# Shaping a minibinder against a 4Fe-4S ferredoxin

A loop tyrosine, offering both an aromatic ring and a hydroxyl group, marks this site on a TACK-group 4Fe-4S ferredoxin. Our starting point is a helical minibinder of 82 residues. Every structure and binding effect here is computed rather than measured.

Target sequence: MIASGKALLTQRIKVSRGEIHIIDERCKQCRLCIELCPKEVLQESEKVNEKGYHLPEVIEKPEEGKICVACGICEIACPEYAIWVKEKKKNHQNGEINGKSSSNR

Starting binder: MDIAEIIDEFIKDMPKISKKMKKKFGKVMKKRFKYELKKGKGKISAKELKEKFKRFKKAMNNPDVDPDEMMEKFIKAMAKAQ

Modelled complex:
């Protein structure tokens, strides 16, 4: 398998990244954040809070483009203010080729 | 700037979304933030709301997002949750 030019194939992308924070005890399992995340990085988990509501969890899959981009849609949608996003500093470095390489040393 | 003005300004500055959809979105957002519209009753500040809307608008411009589809989905989901 030859991956010539992989570093040269990365493009300069100004991508805002986000760090998703969940306040467990506020969540009431409305699922709006899950349904509305355009990057699909949120799913319902088996974890429950003290009131028995299933919490969302963050599952990122960069190889599929499922990464948080700090859009804030989940924050606006959540009526309980149980989820918020902290914008991370943009990284201008070209990334590796989507991390698809499964055989590393 | 008060919460109502922030919501109205945000709707005005939305990406190219139909006038009908902007009207529906406005109603949904005013209901979503009805307590913030009442003086001293909200859980978030006007500044916080403005920052959230700024990020929402940026998301609607993301090439991986179909703005009409996302807006329609948002309006439907928020109205249902009401």
């Amino acid at each position: 398998m030859i991956a010539s030019g992989k570093a040269l194939l990365t493009q300069r992308i100004k991508v805002s990244r986000g760090e998703i924070h969940i306040i467990d005890e506020r969540c009431k399992q409305c699922r709006l954040c899950i349904e509305l995340c355009p990057k699909e990085v949120l799913q319902e988990s088996e974890k429950v809070n003290e009131k028995g509501y299933h919490l969302p969890e963050v599952i990122e899959k960069p190889e599929e483009g499922k990464i948080c981009v700090a859009c804030g849609i989940c924050e606006i949608a959540c009526p309980e203010y149980a989820i918020w996003v902290k914008e991370k500093k943009k990284n201008h470095q070209n990334g590796e080729i989507n991390g698809k390489s499964s055989s590393n040393r | 700037m008060d919460i109502a003005e922030i919501i109205d300004e945000f709707i005005k500055d939305m990406p190219k979304i139909s006038k009908k959809m902007k009207k529906k979105f406005g109603k949904v957002m005013k209901k979503r933030f009805k307590y913030e519209l009442k003086k001293g009753k909200g859980k978030i500040s006007a500044k916080e709301l403005k920052e959230k809307f700024k990020r929402f608008k940026k998301a609607m411009n993301n090439p991986d997002v179909d703005p009409d589809e996302m807006m329609e989905k948002f309006i439907k989901a928020m109205a249902k949750a009401q």

The tyrosine is target Tyr81. Binder helix 2 and the following loop surround it, while helices 3 and 4 cover a hydrophobic patch including target Leu36, Ile73 and Ile76. Each step makes substitutions in the baseline, the best binder so far.

## Step 1: p.Glu36Met/p.Phe53Leu/p.Phe56Met

Binder Glu36 (helix 2) hydrogen-bonds to target Tyr81. In helix 3, Phe53 and Phe56 cover target Ile76, and Phe56 also meets target Ile73 and the Cys71 backbone. Predicted affinity is lower, so the baseline stays. No reliable binding geometry emerges, leaving the cause unresolved.

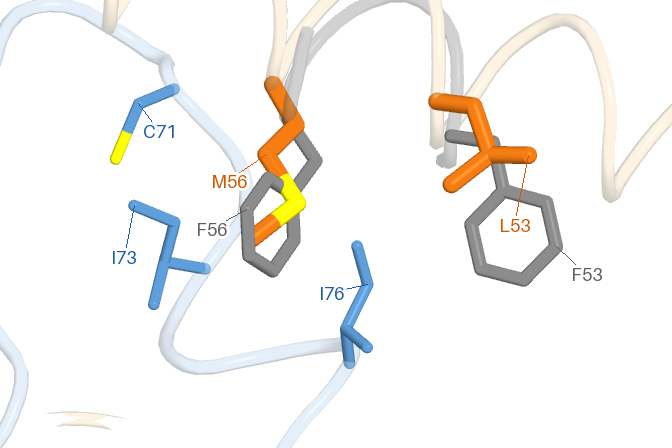
Binder p.Phe56Met/p.Phe53Leu near target Cys71, Ile73 and Ile76, with old side chains gray, new ones orange and target residues blue. Dashes in these pictures mark polar contacts in a single prediction; some don't hold up in repeat predictions, and the text doesn't count them.

## Step 2: p.Glu36Met/p.Phe56Met

The same positions facing target Tyr81 and Ile73 change, while binder Phe53 remains. The modelled interaction gets weaker, again without a dependable pose, and the pair is dropped. Keeping Phe53 is not enough.

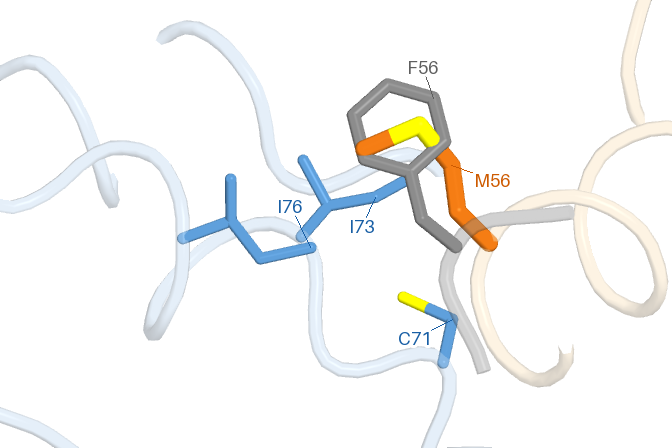
Binder p.Phe56Met beside target Cys71, Ile73 and Ile76.

## Step 3: p.Ile44Met/p.Lys58Arg

Binder Ile44 (loop) rests against target Tyr81, and Lys58 (helix 3) hydrogen-bonds to target Ser16. This variant is predicted to bind more tightly and becomes the baseline. Met44 keeps the tyrosine contact, while Arg58 forms a salt bridge with target Glu87. Arginine's reach may help, though either substitution could be responsible.

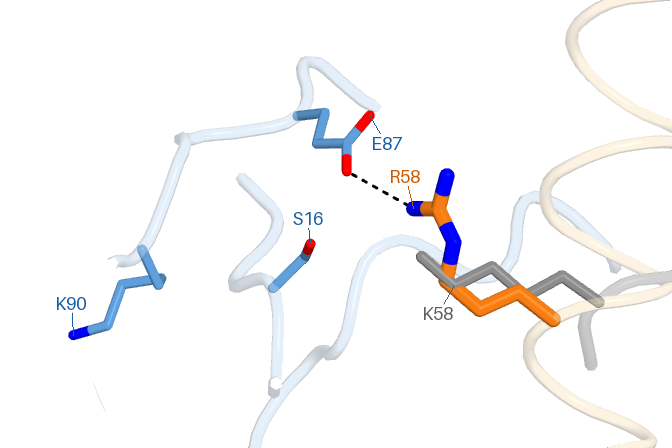
Binder p.Lys58Arg with target Ser16, Glu87 and Lys90.

## Step 4: p.Met21Leu

Binder Met21 (helix 2) has no lasting contact with the target. Predicted affinity is higher, and the substitution is kept. Leu21 also stays off the interface, so contacts do not explain the gain; leucine may steady the binder's fold.

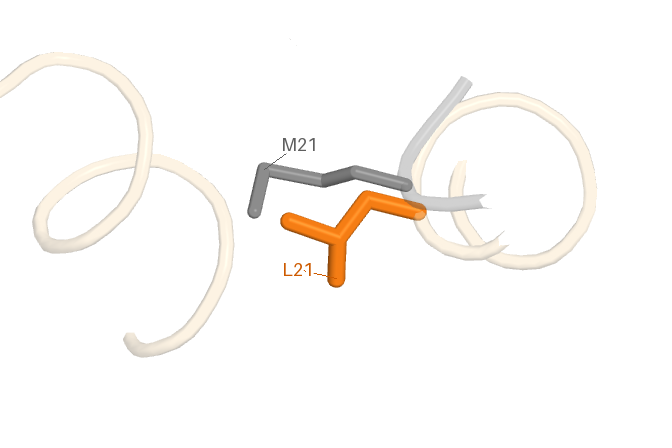
Binder p.Met21Leu, with no target residue close enough to draw.

## Step 5: p.Arg32Leu/p.Phe33Trp/p.Lys73Asp

Binder Arg32 (helix 2) hydrogen-bonds to target Tyr81 and the backbone of Glu75, Ile76 and Cys78. Its neighbour Phe33 touches target Ile76, and binder Lys73 (helix 4) bonds to the target Glu35 backbone. The modelled interaction gets much weaker, and the set is discarded. The pose is uncertain, but leucine cannot supply arginine's hydrogen bonds, and aspartate may repel target Glu35.

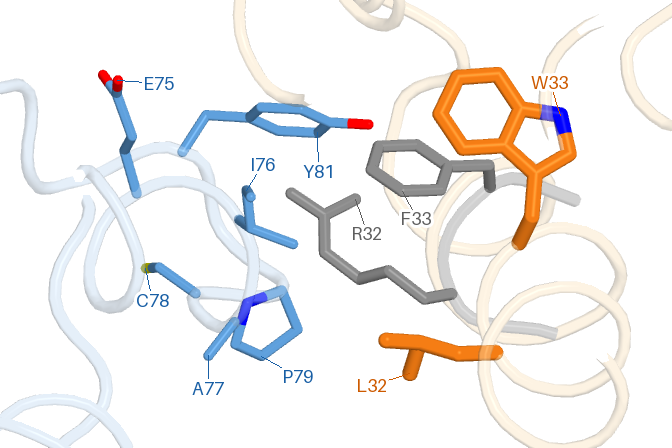
Binder p.Arg32Leu/p.Phe33Trp near target Ile76, Cys78 and Tyr81.

## Step 6: p.Arg32Tyr/p.Met44Leu/p.Ala81Ile

Binder Arg32 and Met44 both contact target Tyr81, while binder Ala81 (helix 4) touches target Leu32. Predicted affinity is far lower, so none is retained. With no trustworthy pose, we can only suspect that tyrosine fails to replace arginine's spread of hydrogen-bond donors.

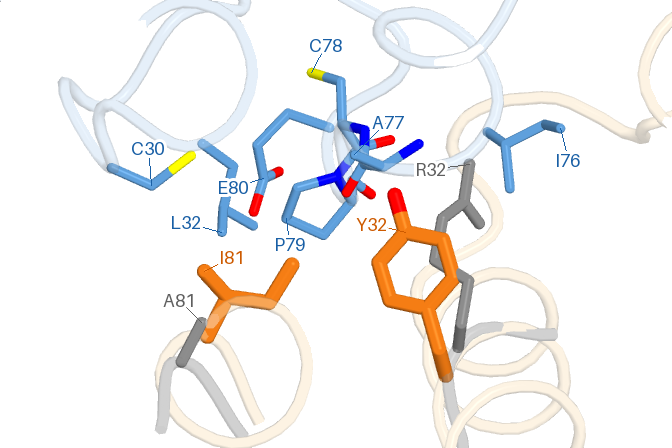
Binder p.Arg32Tyr/p.Ala81Ile near target Leu32, Ile76 and Cys78.

## Step 7: p.Arg55Glu/p.Arg58Met

In the baseline, binder Arg55 (helix 3) touches target Cys71 and pairs with Glu87, while Arg58 now only grazes target Ser16 and Glu87. The variant is predicted to bind much more weakly and is rejected. Its placement is unreliable. Losing positive charge and adding negative charge plausibly clashes with target Glu75 and Glu87.

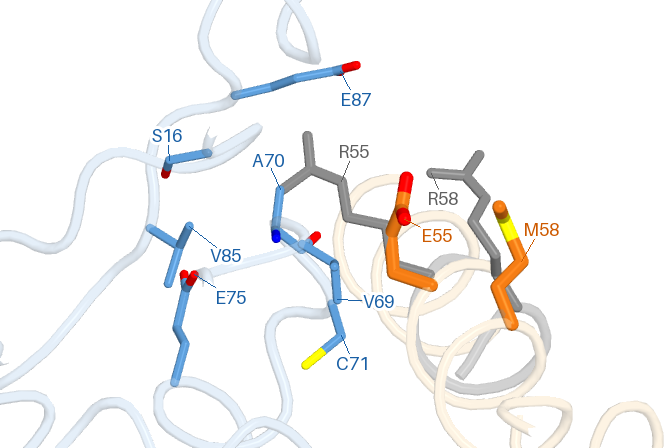
Binder p.Arg55Glu/p.Arg58Met near target Cys71, Glu75 and Glu87.

## Step 8: p.Ala77Ile

Binder Ala77 (helix 4) sits against target Leu36. With isoleucine, predicted affinity is lower, so alanine stays. Ile77 additionally reaches target Glu35, but binder Met78 loses target Leu32 and binder Lys73 loses its packing against Glu35. The extra bulk probably disturbs the helix's fit.

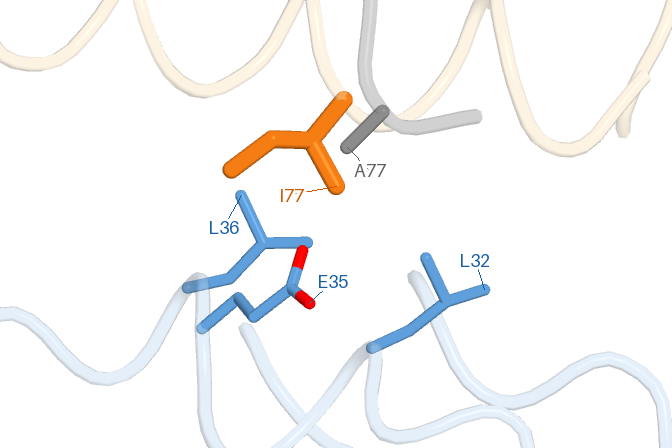
Binder p.Ala77Ile with target Leu32, Glu35 and Leu36.

## Step 9: p.Phe33Tyr/p.Glu36Met

Binder Phe33 touches target Ile76, and Glu36 bonds to target Tyr81. The modelled interaction gets far weaker, and the baseline stands. Tyr33 makes no persistent contact. Met36 lies against target Pro79 and Tyr81, but binder Arg32 and Lys43 both lose the tyrosine, suggesting that the surrounding network is disrupted.

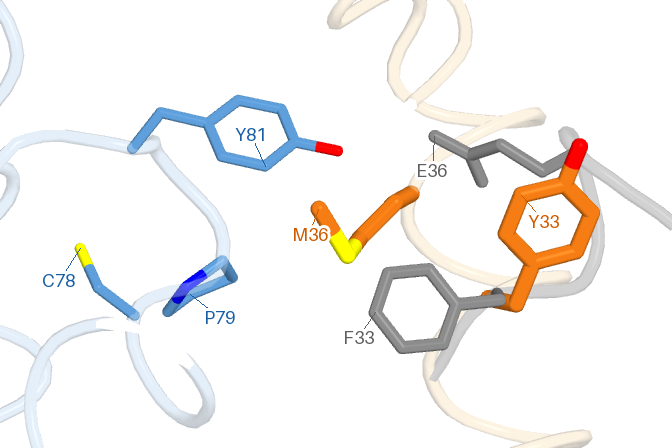
Binder p.Glu36Met/p.Phe33Tyr near target Cys78, Pro79 and Tyr81.

## Step 10: p.Glu36Asp

The binder's acidic partner for target Tyr81 is shortened by one methylene. Predicted affinity is much lower, and glutamate is retained. Asp36 still hydrogen-bonds to the tyrosine and lies against it, while binder Arg32 loses target Pro79. The contacts scarcely explain so large a drop; perhaps the shorter chain forces poorer spacing.

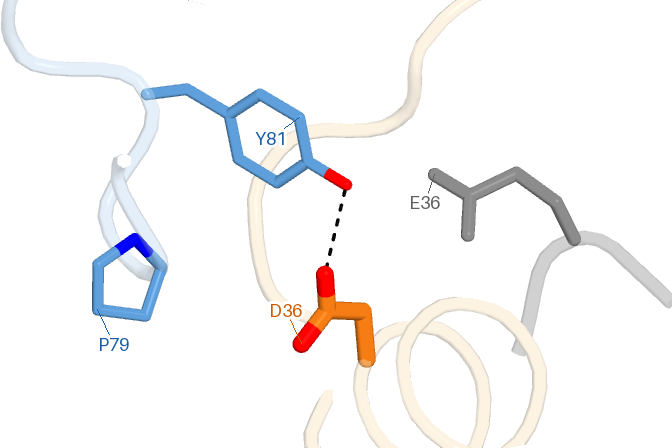
Binder p.Glu36Asp beside target Pro79 and Tyr81.

## Step 11: p.Glu36Thr/p.Met78Ala

Binder Glu36 bonds to target Tyr81, and Met78 (helix 4) covers target Leu32 and Ala77. This pair is predicted to bind far more weakly and is set aside. No credible pose results; both replacements may be too short for their partners.

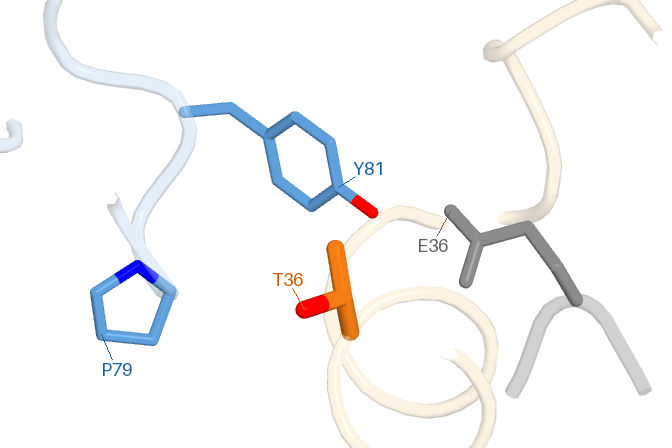
Binder p.Glu36Thr near target Pro79 and Tyr81.

## Step 12: p.Arg32Val/p.Lys52His/p.Ala77Trp

Binder Arg32 grips the target backbone, Lys52 (helix 3) forms a salt bridge with target Glu75, and binder Ala77 meets target Leu36. The modelled interaction gets much weaker, leaving the baseline unchanged. The pose is undetermined, and lost hydrogen bonds, lost charge or crowding could each contribute.

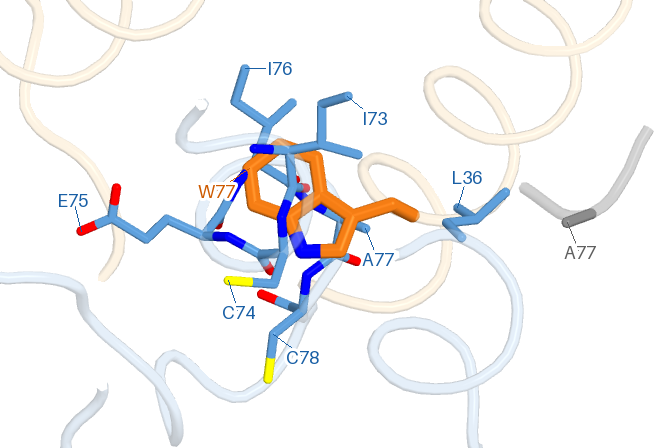
Binder p.Ala77Trp with target Leu36, Ile73 and Ala77.

## Step 13: p.Arg32Ile/p.Phe56Met/p.Met78Trp

Binder Arg32 bonds around target Cys78, Phe56 covers target Ile73 and Ile76, and Met78 touches target Leu32. Predicted affinity is far lower, and the set is abandoned. Once more, a variant lacking Arg32 finds no settled pose, although the arginine is never replaced alone in these comparisons.

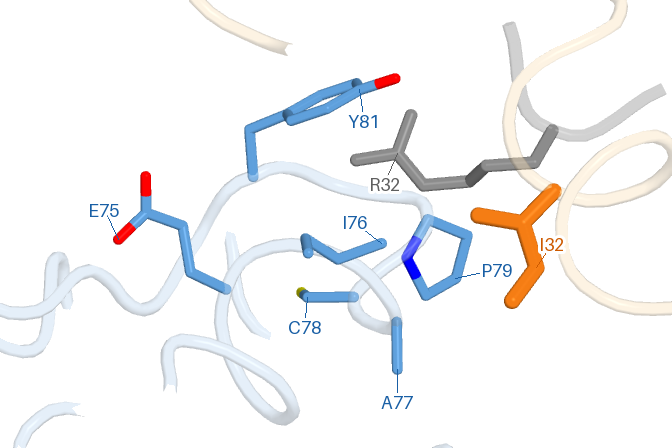
Binder p.Arg32Ile near target Ile76, Cys78 and Tyr81.

## Step 14: p.Glu36Gln/p.Arg55Lys/p.Ala77Leu

Binder Glu36, Arg55 and Ala77 contact target Tyr81, Glu87 and Leu36, respectively. The variant is predicted to bind much more weakly and is not kept. Gln36 bonds to target Tyr81 and the Pro79 backbone, Lys55 pairs with target Glu75, and Leu77 touches target Glu35 and Leu36. However, the binder shifts, pulling Arg32 from target Tyr81 and Phe33 from target Ile76. Those losses may outweigh the gains.

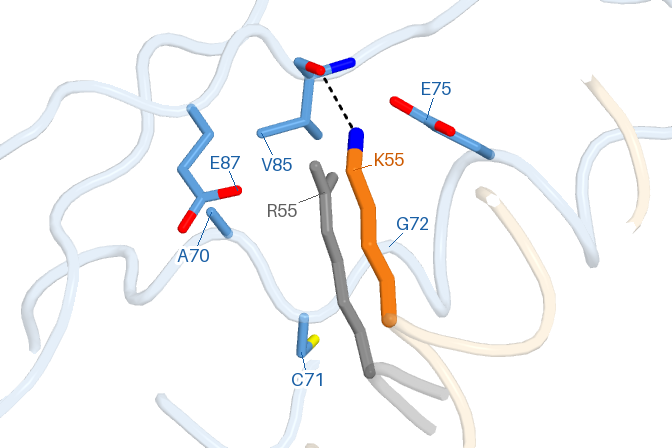
Binder p.Arg55Lys with target Gly72, Glu75, Val85 and Glu87.

## Step 15: p.Phe56Met/p.Asn62Leu/p.Lys80Arg

Binder Phe56 covers target Ile73 and Ile76, whereas Asn62 (loop) and Lys80 (helix 4) lack stable target contacts. The modelled interaction gets stronger, giving a new baseline. Met56 keeps target Ile73 and the backbone bond to Cys71, but releases Ile76. Leu62 brushes target Val15 and Val69, and Arg80 gains a salt bridge with target Glu35. That bridge may help, though credit cannot be assigned. Methionine is tolerated here, which points toward its companion substitutions in the earlier losses.

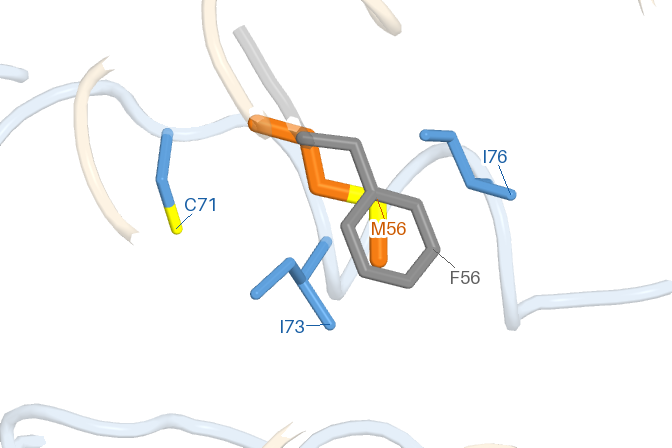
Binder p.Phe56Met against target Cys71, Ile73 and Ile76.

## Step 16: p.Lys43Arg/p.Phe53Trp

Binder Lys43 (loop) touches target Tyr81 near the positive Arg26, and Phe53 contacts target Ile76. Predicted affinity is lower, so both original residues stay. Arg43 keeps the tyrosine contact and the like-charge encounter, while Trp53 makes no consistent contact. The larger ring may fit poorly.

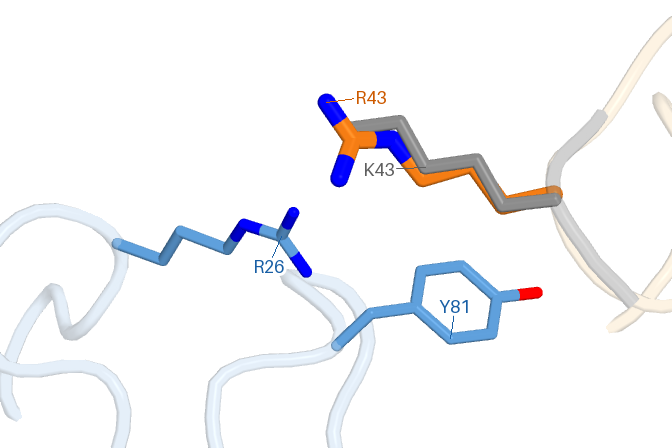
Binder p.Lys43Arg with target Arg26 and Tyr81.

## Step 17: p.Glu36Val/p.Pro63Phe

Binder Glu36 bonds to target Tyr81, and Pro63 (loop) touches target Ile13. The pair is predicted to bind far more weakly and is rejected. Phe63 reaches target Pro38, Cys71 and Ile73. Val36 touches the tyrosine without bonding to it, and binder Arg32 loses its bond to it too, which may outweigh the added packing.

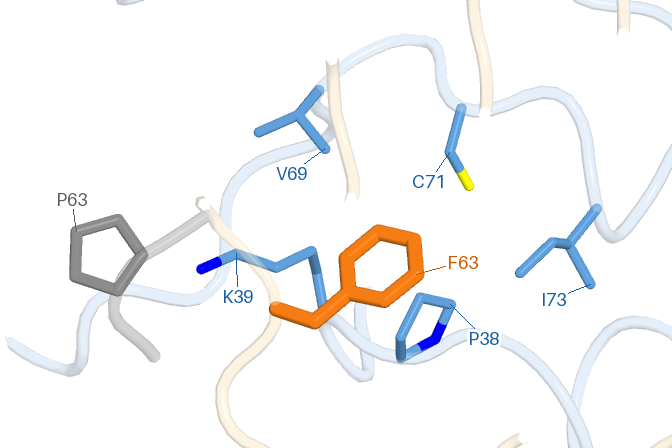
Binder p.Pro63Phe near target Pro38, Cys71 and Ile73.

## The resulting design

The best design comes from step 15 and carries p.Met21Leu/p.Ile44Met/p.Phe56Met/p.Lys58Arg/p.Asn62Leu/p.Lys80Arg. Its predicted affinity is far higher than the starting binder's, and its interface is modelled with confidence.

Final binder: MDIAEIIDEFIKDMPKISKKLKKKFGKVMKKRFKYELKKGKGKMSAKELKEKFKRMKRAMNLPDVDPDEMMEKFIKAMARAQ

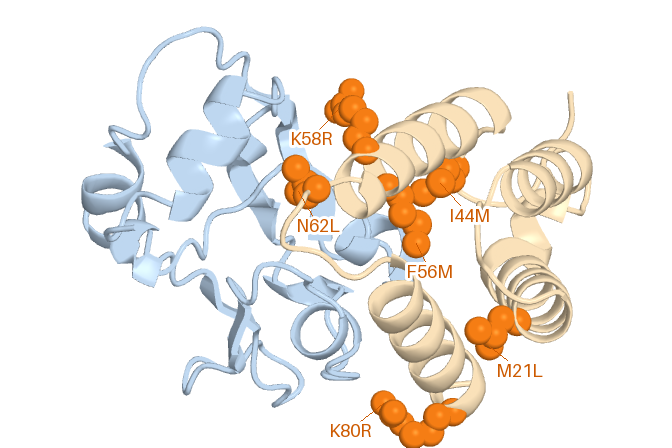
The final complex, with target pale blue, binder pale orange and side chains that differ from the start as orange spheres.

## What this target wants

Around target Tyr81, the predictions favor binder Arg32, which also bonds to the target backbone, and full-length Glu36. Every variant altering either fares worse, although only p.Glu36Asp is tested alone.

Over the hydrophobic patch, they favor binder Phe33 and Phe53 against target Ile76, Met56 and Phe74 against target Ile73, and small Ala77 against target Leu36. At the acidic rim, they favor positive side chains: binder Lys52 and Arg55 for target Glu75, Arg58 for target Glu87, and Arg80 for target Glu35. Binder Leu21 is favored too, despite lying off the interface.

The predictions argue against shortening binder position 36, enlarging position 77, placing acids near the target's glutamates, and trading the polar network around target Tyr81 for extra hydrophobic contact.